The target is sorbitol-6-phosphate dehydrogenase, a sugar-metabolism enzyme from Enterobacteriaceae, though the sequence here may cover only part of it. The site combines an exposed beta strand, the loop leading into it and neighbouring helices, and the binder is a nanobody.

Target sequence: MNQVAVVIGGGQTLGAFLCHGLAAEGYRVAVVDIQSDKAANVAQEINAEYGEGTAYSFGADATSEQSVLALSRGVDEIFGRVDLLVYSAGIAKAAFISDFQLGDFDRESGGLFPVCP

Starting nanobody: EVQLVESGGGLVQPGGSLRLSCAASGFTFNIPLMSWVRQAPGKGLEWIGEINKGGTTNYNPSLKSLVTISRDNSKNTLYLQMNSLRAEDTATYYCTALALDPSIKYSVEPYWGQGTTVTVSS

All structures and binding outcomes here are predictions, with no affinity measurements behind them. Numbering runs sequentially along each chain, not by an antibody scheme.

In the starting model, the nanobody's CDR3 loop pairs backbone to backbone with the target strand at Ser57. Its framework covers target Gln66 and Leu69 on a helix, while its Glu50 forms a salt bridge with target Arg73. Each mutant is built from and compared with the current lead, initially this design.

The first mutation is asparagine 52 to methionine in CDR2, where the asparagine grazes target Glu77. The mutant is predicted to bind far worse. It has no reliable pose, so contacts cannot explain the drop.

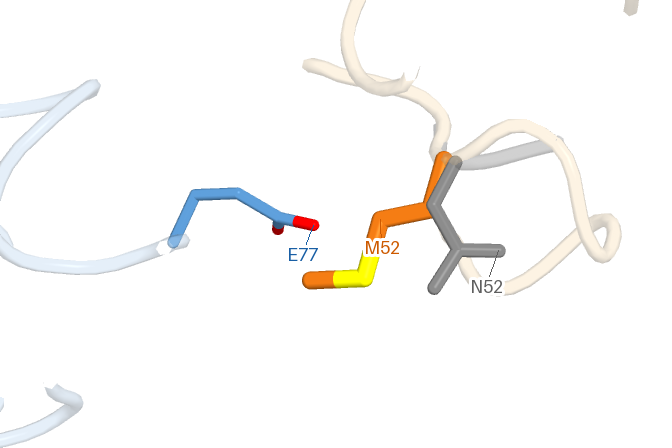
Asparagine 52 to methionine near target Glu77, with the old side chain gray, the new one orange and the target's residues blue. In every panel, a dashed line is a polar contact in that particular model; the discussion ignores those that don't recur across predictions.

Next come tyrosine 106 to phenylalanine and serine 107 to phenylalanine, both in CDR3. Tyr106 hydrogen-bonds to target Glu52, lies against Glu52, Gly53 and Tyr56, and pairs its backbone with Ser57, which the binder's Ser107 only brushes. Predicted affinity is lower. Both side chains lose a hydroxyl, but the pose is uncertain and neither loss can be singled out.

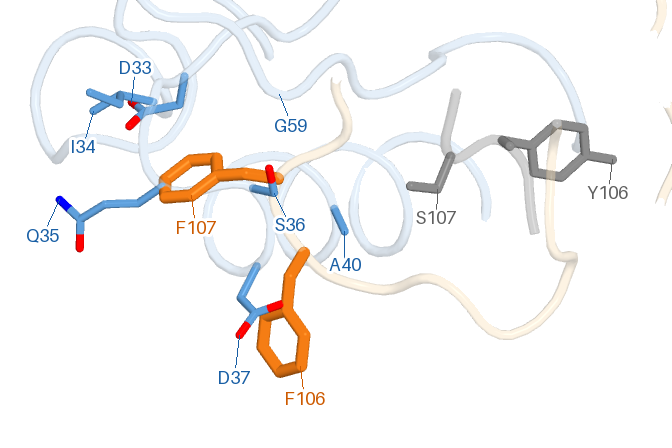
Tyrosine 106 and serine 107 to phenylalanine, overlaid on the lead's pose near target Ser36, Ala40 and Gly59.

Proline 32 to tyrosine changes a CDR1 residue at the fringe of target Glu77, while tyrosine 106 to serine removes the ring beside target Tyr56. The modelled interaction gets much weaker. No clear pose emerges, though serine may be too small to replace that ring.

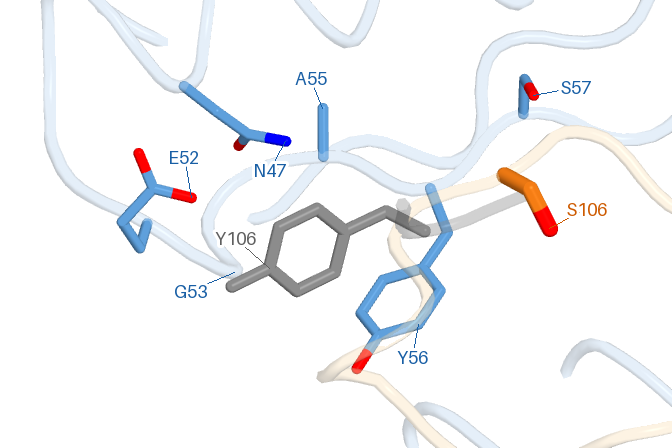
Tyrosine 106 to serine, overlaid on the lead's pose near target Glu52, Gly53 and Tyr56.

Tyrosine 106 to histidine swaps the ring that hydrogen-bonds to target Glu52 for a smaller one. Predicted affinity is about the same, and the current lead stays. His106 keeps the packing and the backbone bond to target Ser57 but loses the bond to Glu52, suggesting that this hydrogen bond is dispensable.

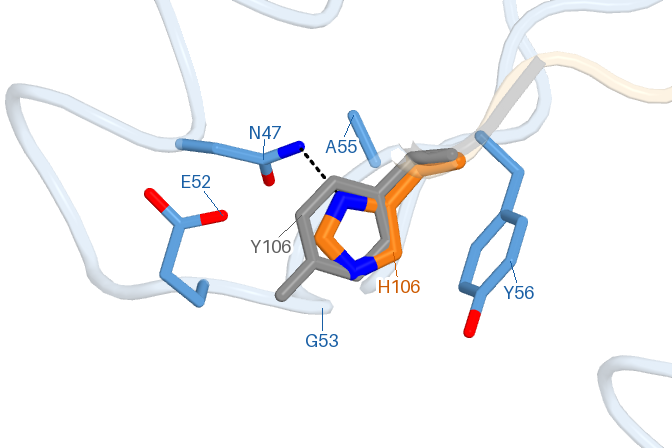
Tyrosine 106 to histidine beside target Glu52, Gly53 and Tyr56.

Leucine 33 to isoleucine alters a CDR1 residue resting on target Arg73 and Glu77, and comes with tyrosine 106 to phenylalanine beside target Glu52. The pair underperforms in silico. Without a dependable pose, the isoleucine's contribution is unclear.

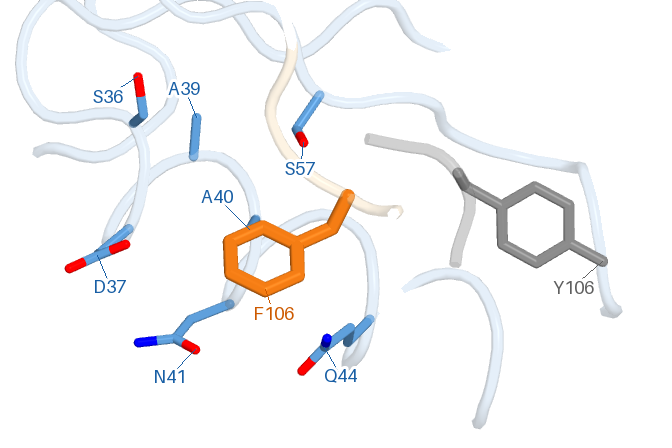
Tyrosine 106 to phenylalanine, overlaid on the lead's pose near target Ala40, Gln44 and Ser57.

Tyrosine 106 to asparagine and serine 107 to leucine replace two neighbours facing target Ser57. This mutant is much less likely to bind, by the model. Its placement is unresolved, but asparagine's polarity may be a poor substitute for a broad ring.

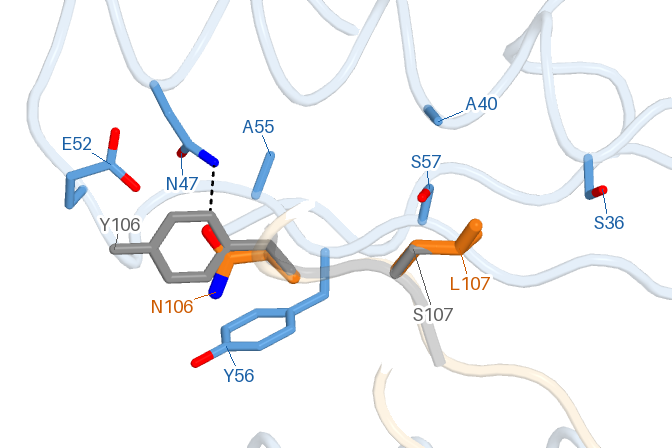
Tyrosine 106 to asparagine and serine 107 to leucine near target Glu52, Tyr56 and Ser57.

Tyrosine 106 to leucine puts a branched hydrocarbon where the ring meets target Gly53 and Tyr56. Predicted affinity is far lower. The model finds no convincing pose, and hydrophobicity alone seems insufficient here.

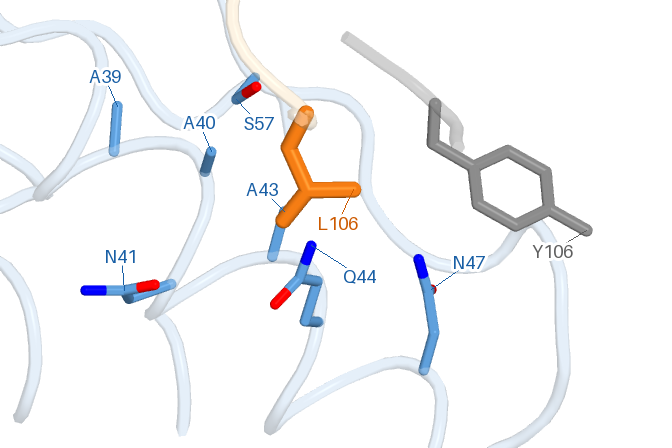
Tyrosine 106 to leucine, overlaid on the lead's pose near target Gln44, Asn47 and Ser57.

Serine 107 to tyrosine is paired with valine 108 to isoleucine. The serine skims target Ser57, while the valine bonds to that residue's backbone and sits against target Phe58. The modelled interaction gets weaker. Added bulk might disturb the strand pairing, though no reliable pose confirms this.

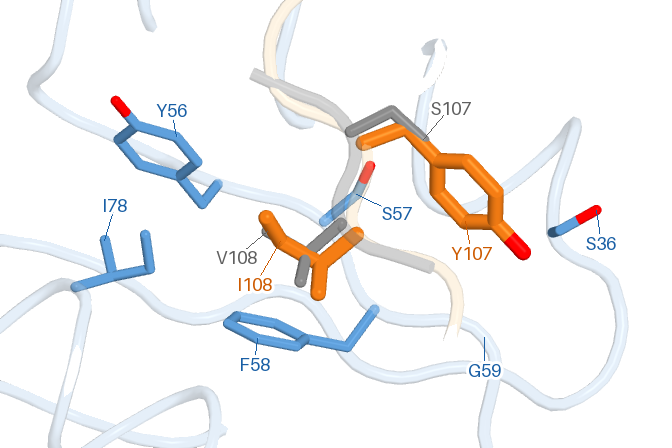
Serine 107 to tyrosine and valine 108 to isoleucine near target Ser57, Phe58 and Ile78.

Proline 32 to lysine adds a positive charge at the edge of target Glu77, and tyrosine 106 to methionine replaces the ring against target Tyr56. The mutant is predicted to bind much worse. Its contacts are uncertain, but a flexible chain may not reproduce the ring's flat surface.

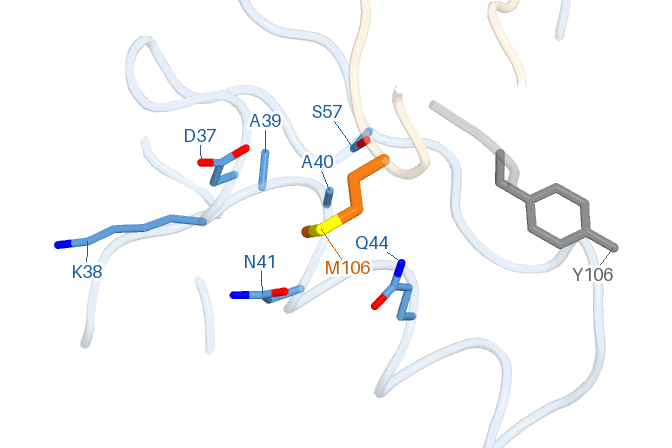
Tyrosine 106 to methionine, overlaid on the lead's pose near target Ala40, Gln44 and Ser57.

Isoleucine 104 to glycine removes a CDR3 side chain that lightly meets target Ala40 and Gln44, alongside valine 108 to isoleucine over target Phe58. Predicted affinity is lower, with no settled pose. Glycine could loosen the loop, or the larger residue at 108 could crowd the strand.

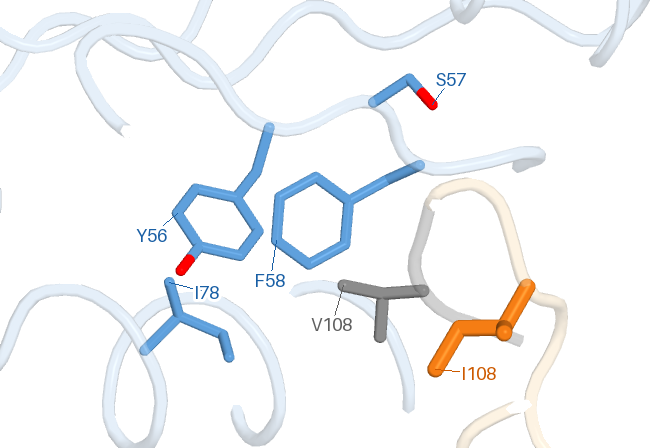
Valine 108 to isoleucine, overlaid on the lead's pose near target Ser57, Phe58 and Ile78.

Tyrosine 106 to phenylalanine, on its own, removes just the hydroxyl from the ring beside target Glu52. The mutant underperforms heavily in silico and has no trustworthy pose. Since histidine manages without the Glu52 hydrogen bond, the likely requirement is a ring with some polarity rather than that particular bond.

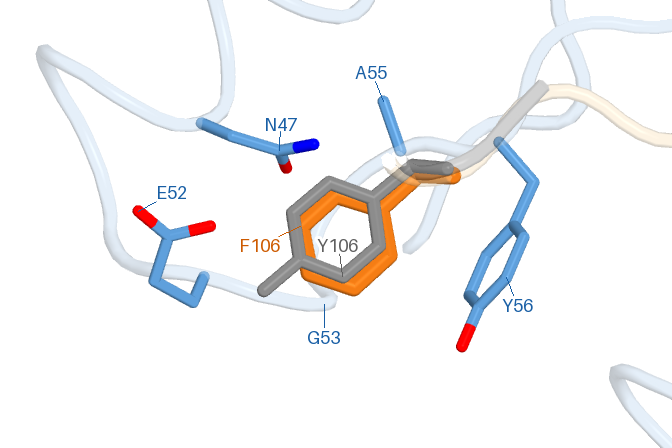
Tyrosine 106 to phenylalanine beside target Glu52, Gly53 and Tyr56.

Leucine 98 to tyrosine enlarges a CDR3 residue lying against target Gly74. The modelled interaction gets far weaker. The new contacts are unresolved, but the shallow hollow that glycine leaves on a helix may fit leucine and exclude tyrosine.

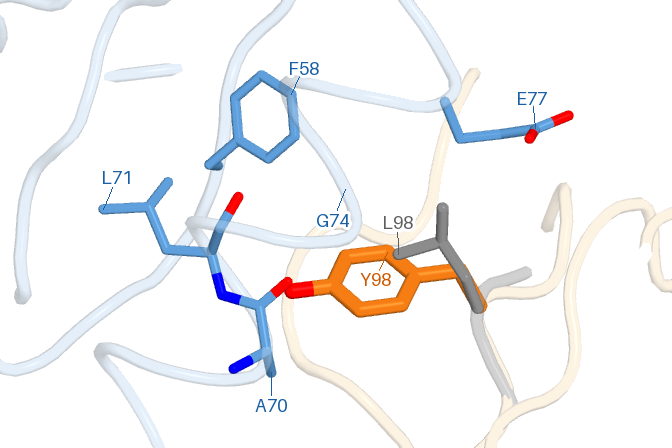
Leucine 98 to tyrosine, overlaid on the lead's pose near target Ala70, Gly74 and Glu77.

Tyrosine 106 to asparagine and valine 108 to lysine change both residues that pair with target Ser57. Binding is far less likely, by the model, and the pose is undetermined. Losing the ring and placing a charge by target Phe58 could each contribute.

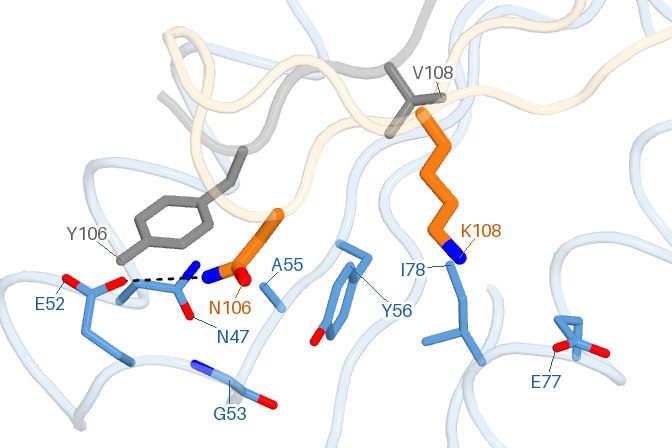
Tyrosine 106 to asparagine and valine 108 to lysine near target Glu52, Tyr56 and Ile78.

Proline 32 to isoleucine changes only the CDR1 residue that just reaches target Glu77. The mutant is predicted to bind far better and becomes the current lead. Ile32 nestles against target Glu77 and Ile78, probably supplying a hydrophobic surface that proline cannot extend so far. Elsewhere, binder Val108 gains a backbone hydrogen bond to target Gly59, lengthening the strand pairing, while binder Trp47 loses contact with target Arg73.

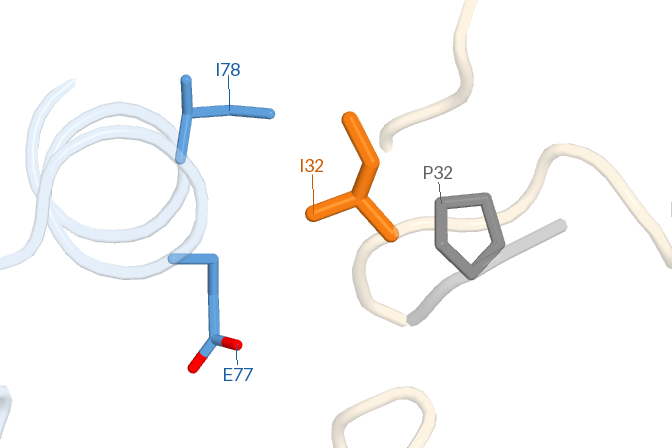
Proline 32 to isoleucine beside target Glu77 and Ile78.

With Ile32 in place, tyrosine 106 to isoleucine replaces the ring against target Glu52, Gly53 and Tyr56. Predicted affinity is much lower. No firm pose results, plausibly because isoleucine is neither flat nor polar.

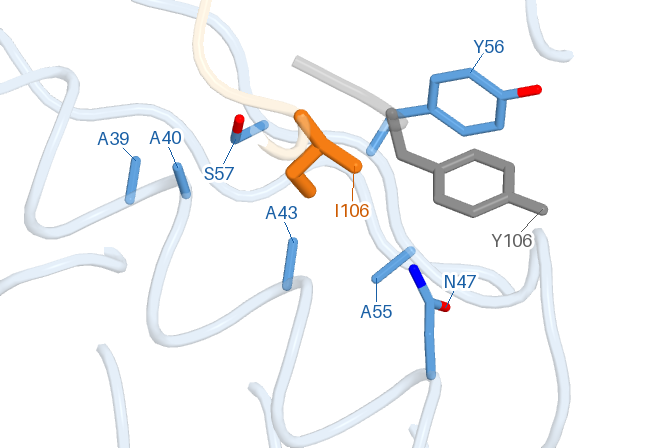
Tyrosine 106 to isoleucine, overlaid on the lead's pose near target Ala55, Tyr56 and Ser57.

Asparagine 52 to methionine is now combined with lysine 105 to proline in CDR3. In the current lead, the asparagine touches and hydrogen-bonds to target Glu77, while the lysine scarcely reaches target Glu52. The mutant outperforms the lead in silico, and both mutations carry forward.

Met52 leans on target Arg73, and Pro105 makes no lasting target contact. Binder Pro110 gains contact with target Gly59, and binder Trp112 takes over from Leu45 against target Gln66. Methionine may suit arginine's hydrocarbon stem, and proline may stiffen the loop. Yet the same methionine fares far worse in the starting design, so any benefit would seem to depend on Ile32 or Pro105, and neither new mutation can take the credit alone.

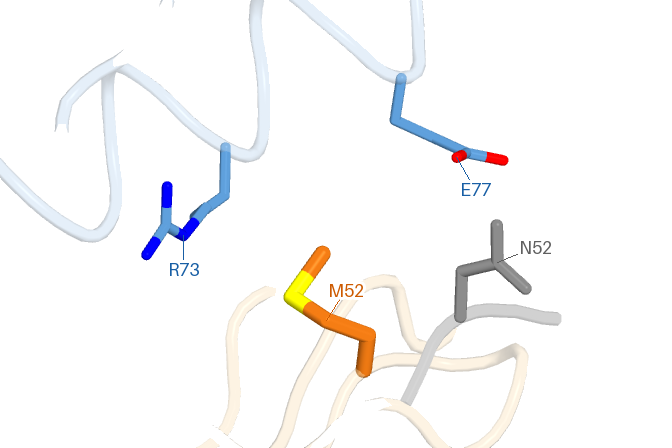
Asparagine 52 to methionine beside target Arg73 and Glu77.

Asparagine 58 to tyrosine changes a CDR2 residue that grazes target Arg73, while leucine 100 to valine shortens a CDR3 side chain bridging target Tyr56 and Ile78. The modelled interaction gets much weaker. Binder Tyr58 does lie against Arg73, but Val100 loses Tyr56 and hardly reaches Ile78. The pose shifts, separating binder Leu33, Val37 and Trp47 from target Arg73, Gln66 and Leu69, respectively. Either the shorter valine or the bulkier tyrosine could be unseating the nanobody.

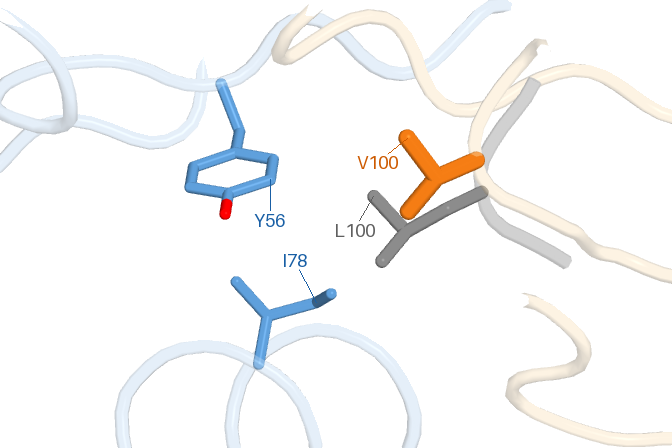
Leucine 100 to valine beside target Tyr56 and Ile78.

The best design overall carries proline 32 to isoleucine, asparagine 52 to methionine and lysine 105 to proline. It is predicted to bind far better than the start, with a confidently modelled interface.

Final nanobody: EVQLVESGGGLVQPGGSLRLSCAASGFTFNIILMSWVRQAPGKGLEWIGEIMKGGTTNYNPSLKSLVTISRDNSKNTLYLQMNSLRAEDTATYYCTALALDPSIPYSVEPYWGQGTTVTVSS

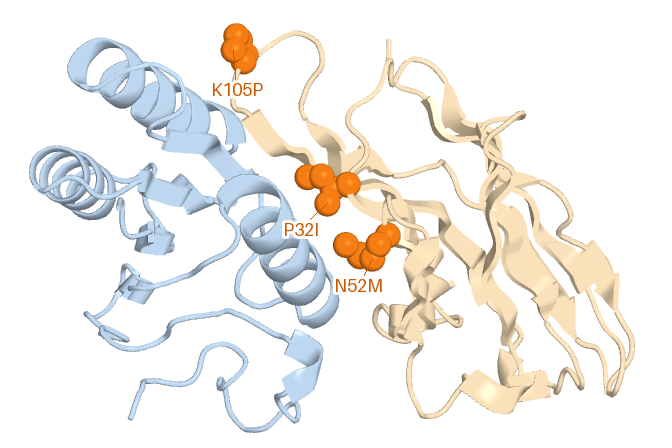
The whole final complex, with the target pale blue, the binder pale orange and side chains that differ from the start as orange spheres.

The predictions favor a binder that pairs with the target strand while covering the adjacent helix. Along the strand, binder positions 106 and 108 supply backbone hydrogen bonds to target Ser57, and 108 also bonds to Gly59. Position 106 does best with a polar aromatic ring, either tyrosine or histidine. Compact valine suits 108 against target Phe58, although its replacements appear only in double mutants.

Along the helix, the model prefers aliphatic side chains: Ile32 by target Glu77, Leu98 by Ala70 and Leu100 between Ile78 and the strand's Tyr56. Of these, Ile32 is the one gain shown by a single mutation. Binder Leu33, Met52 and the salt-bridging Glu50 surround target Arg73, with the methionine favored only in the company of Ile32 and Pro105. The predictions argue against nonpolar or ringless residues at 106, against tyrosine's bulk at 98, and against shortening 100 while enlarging 58.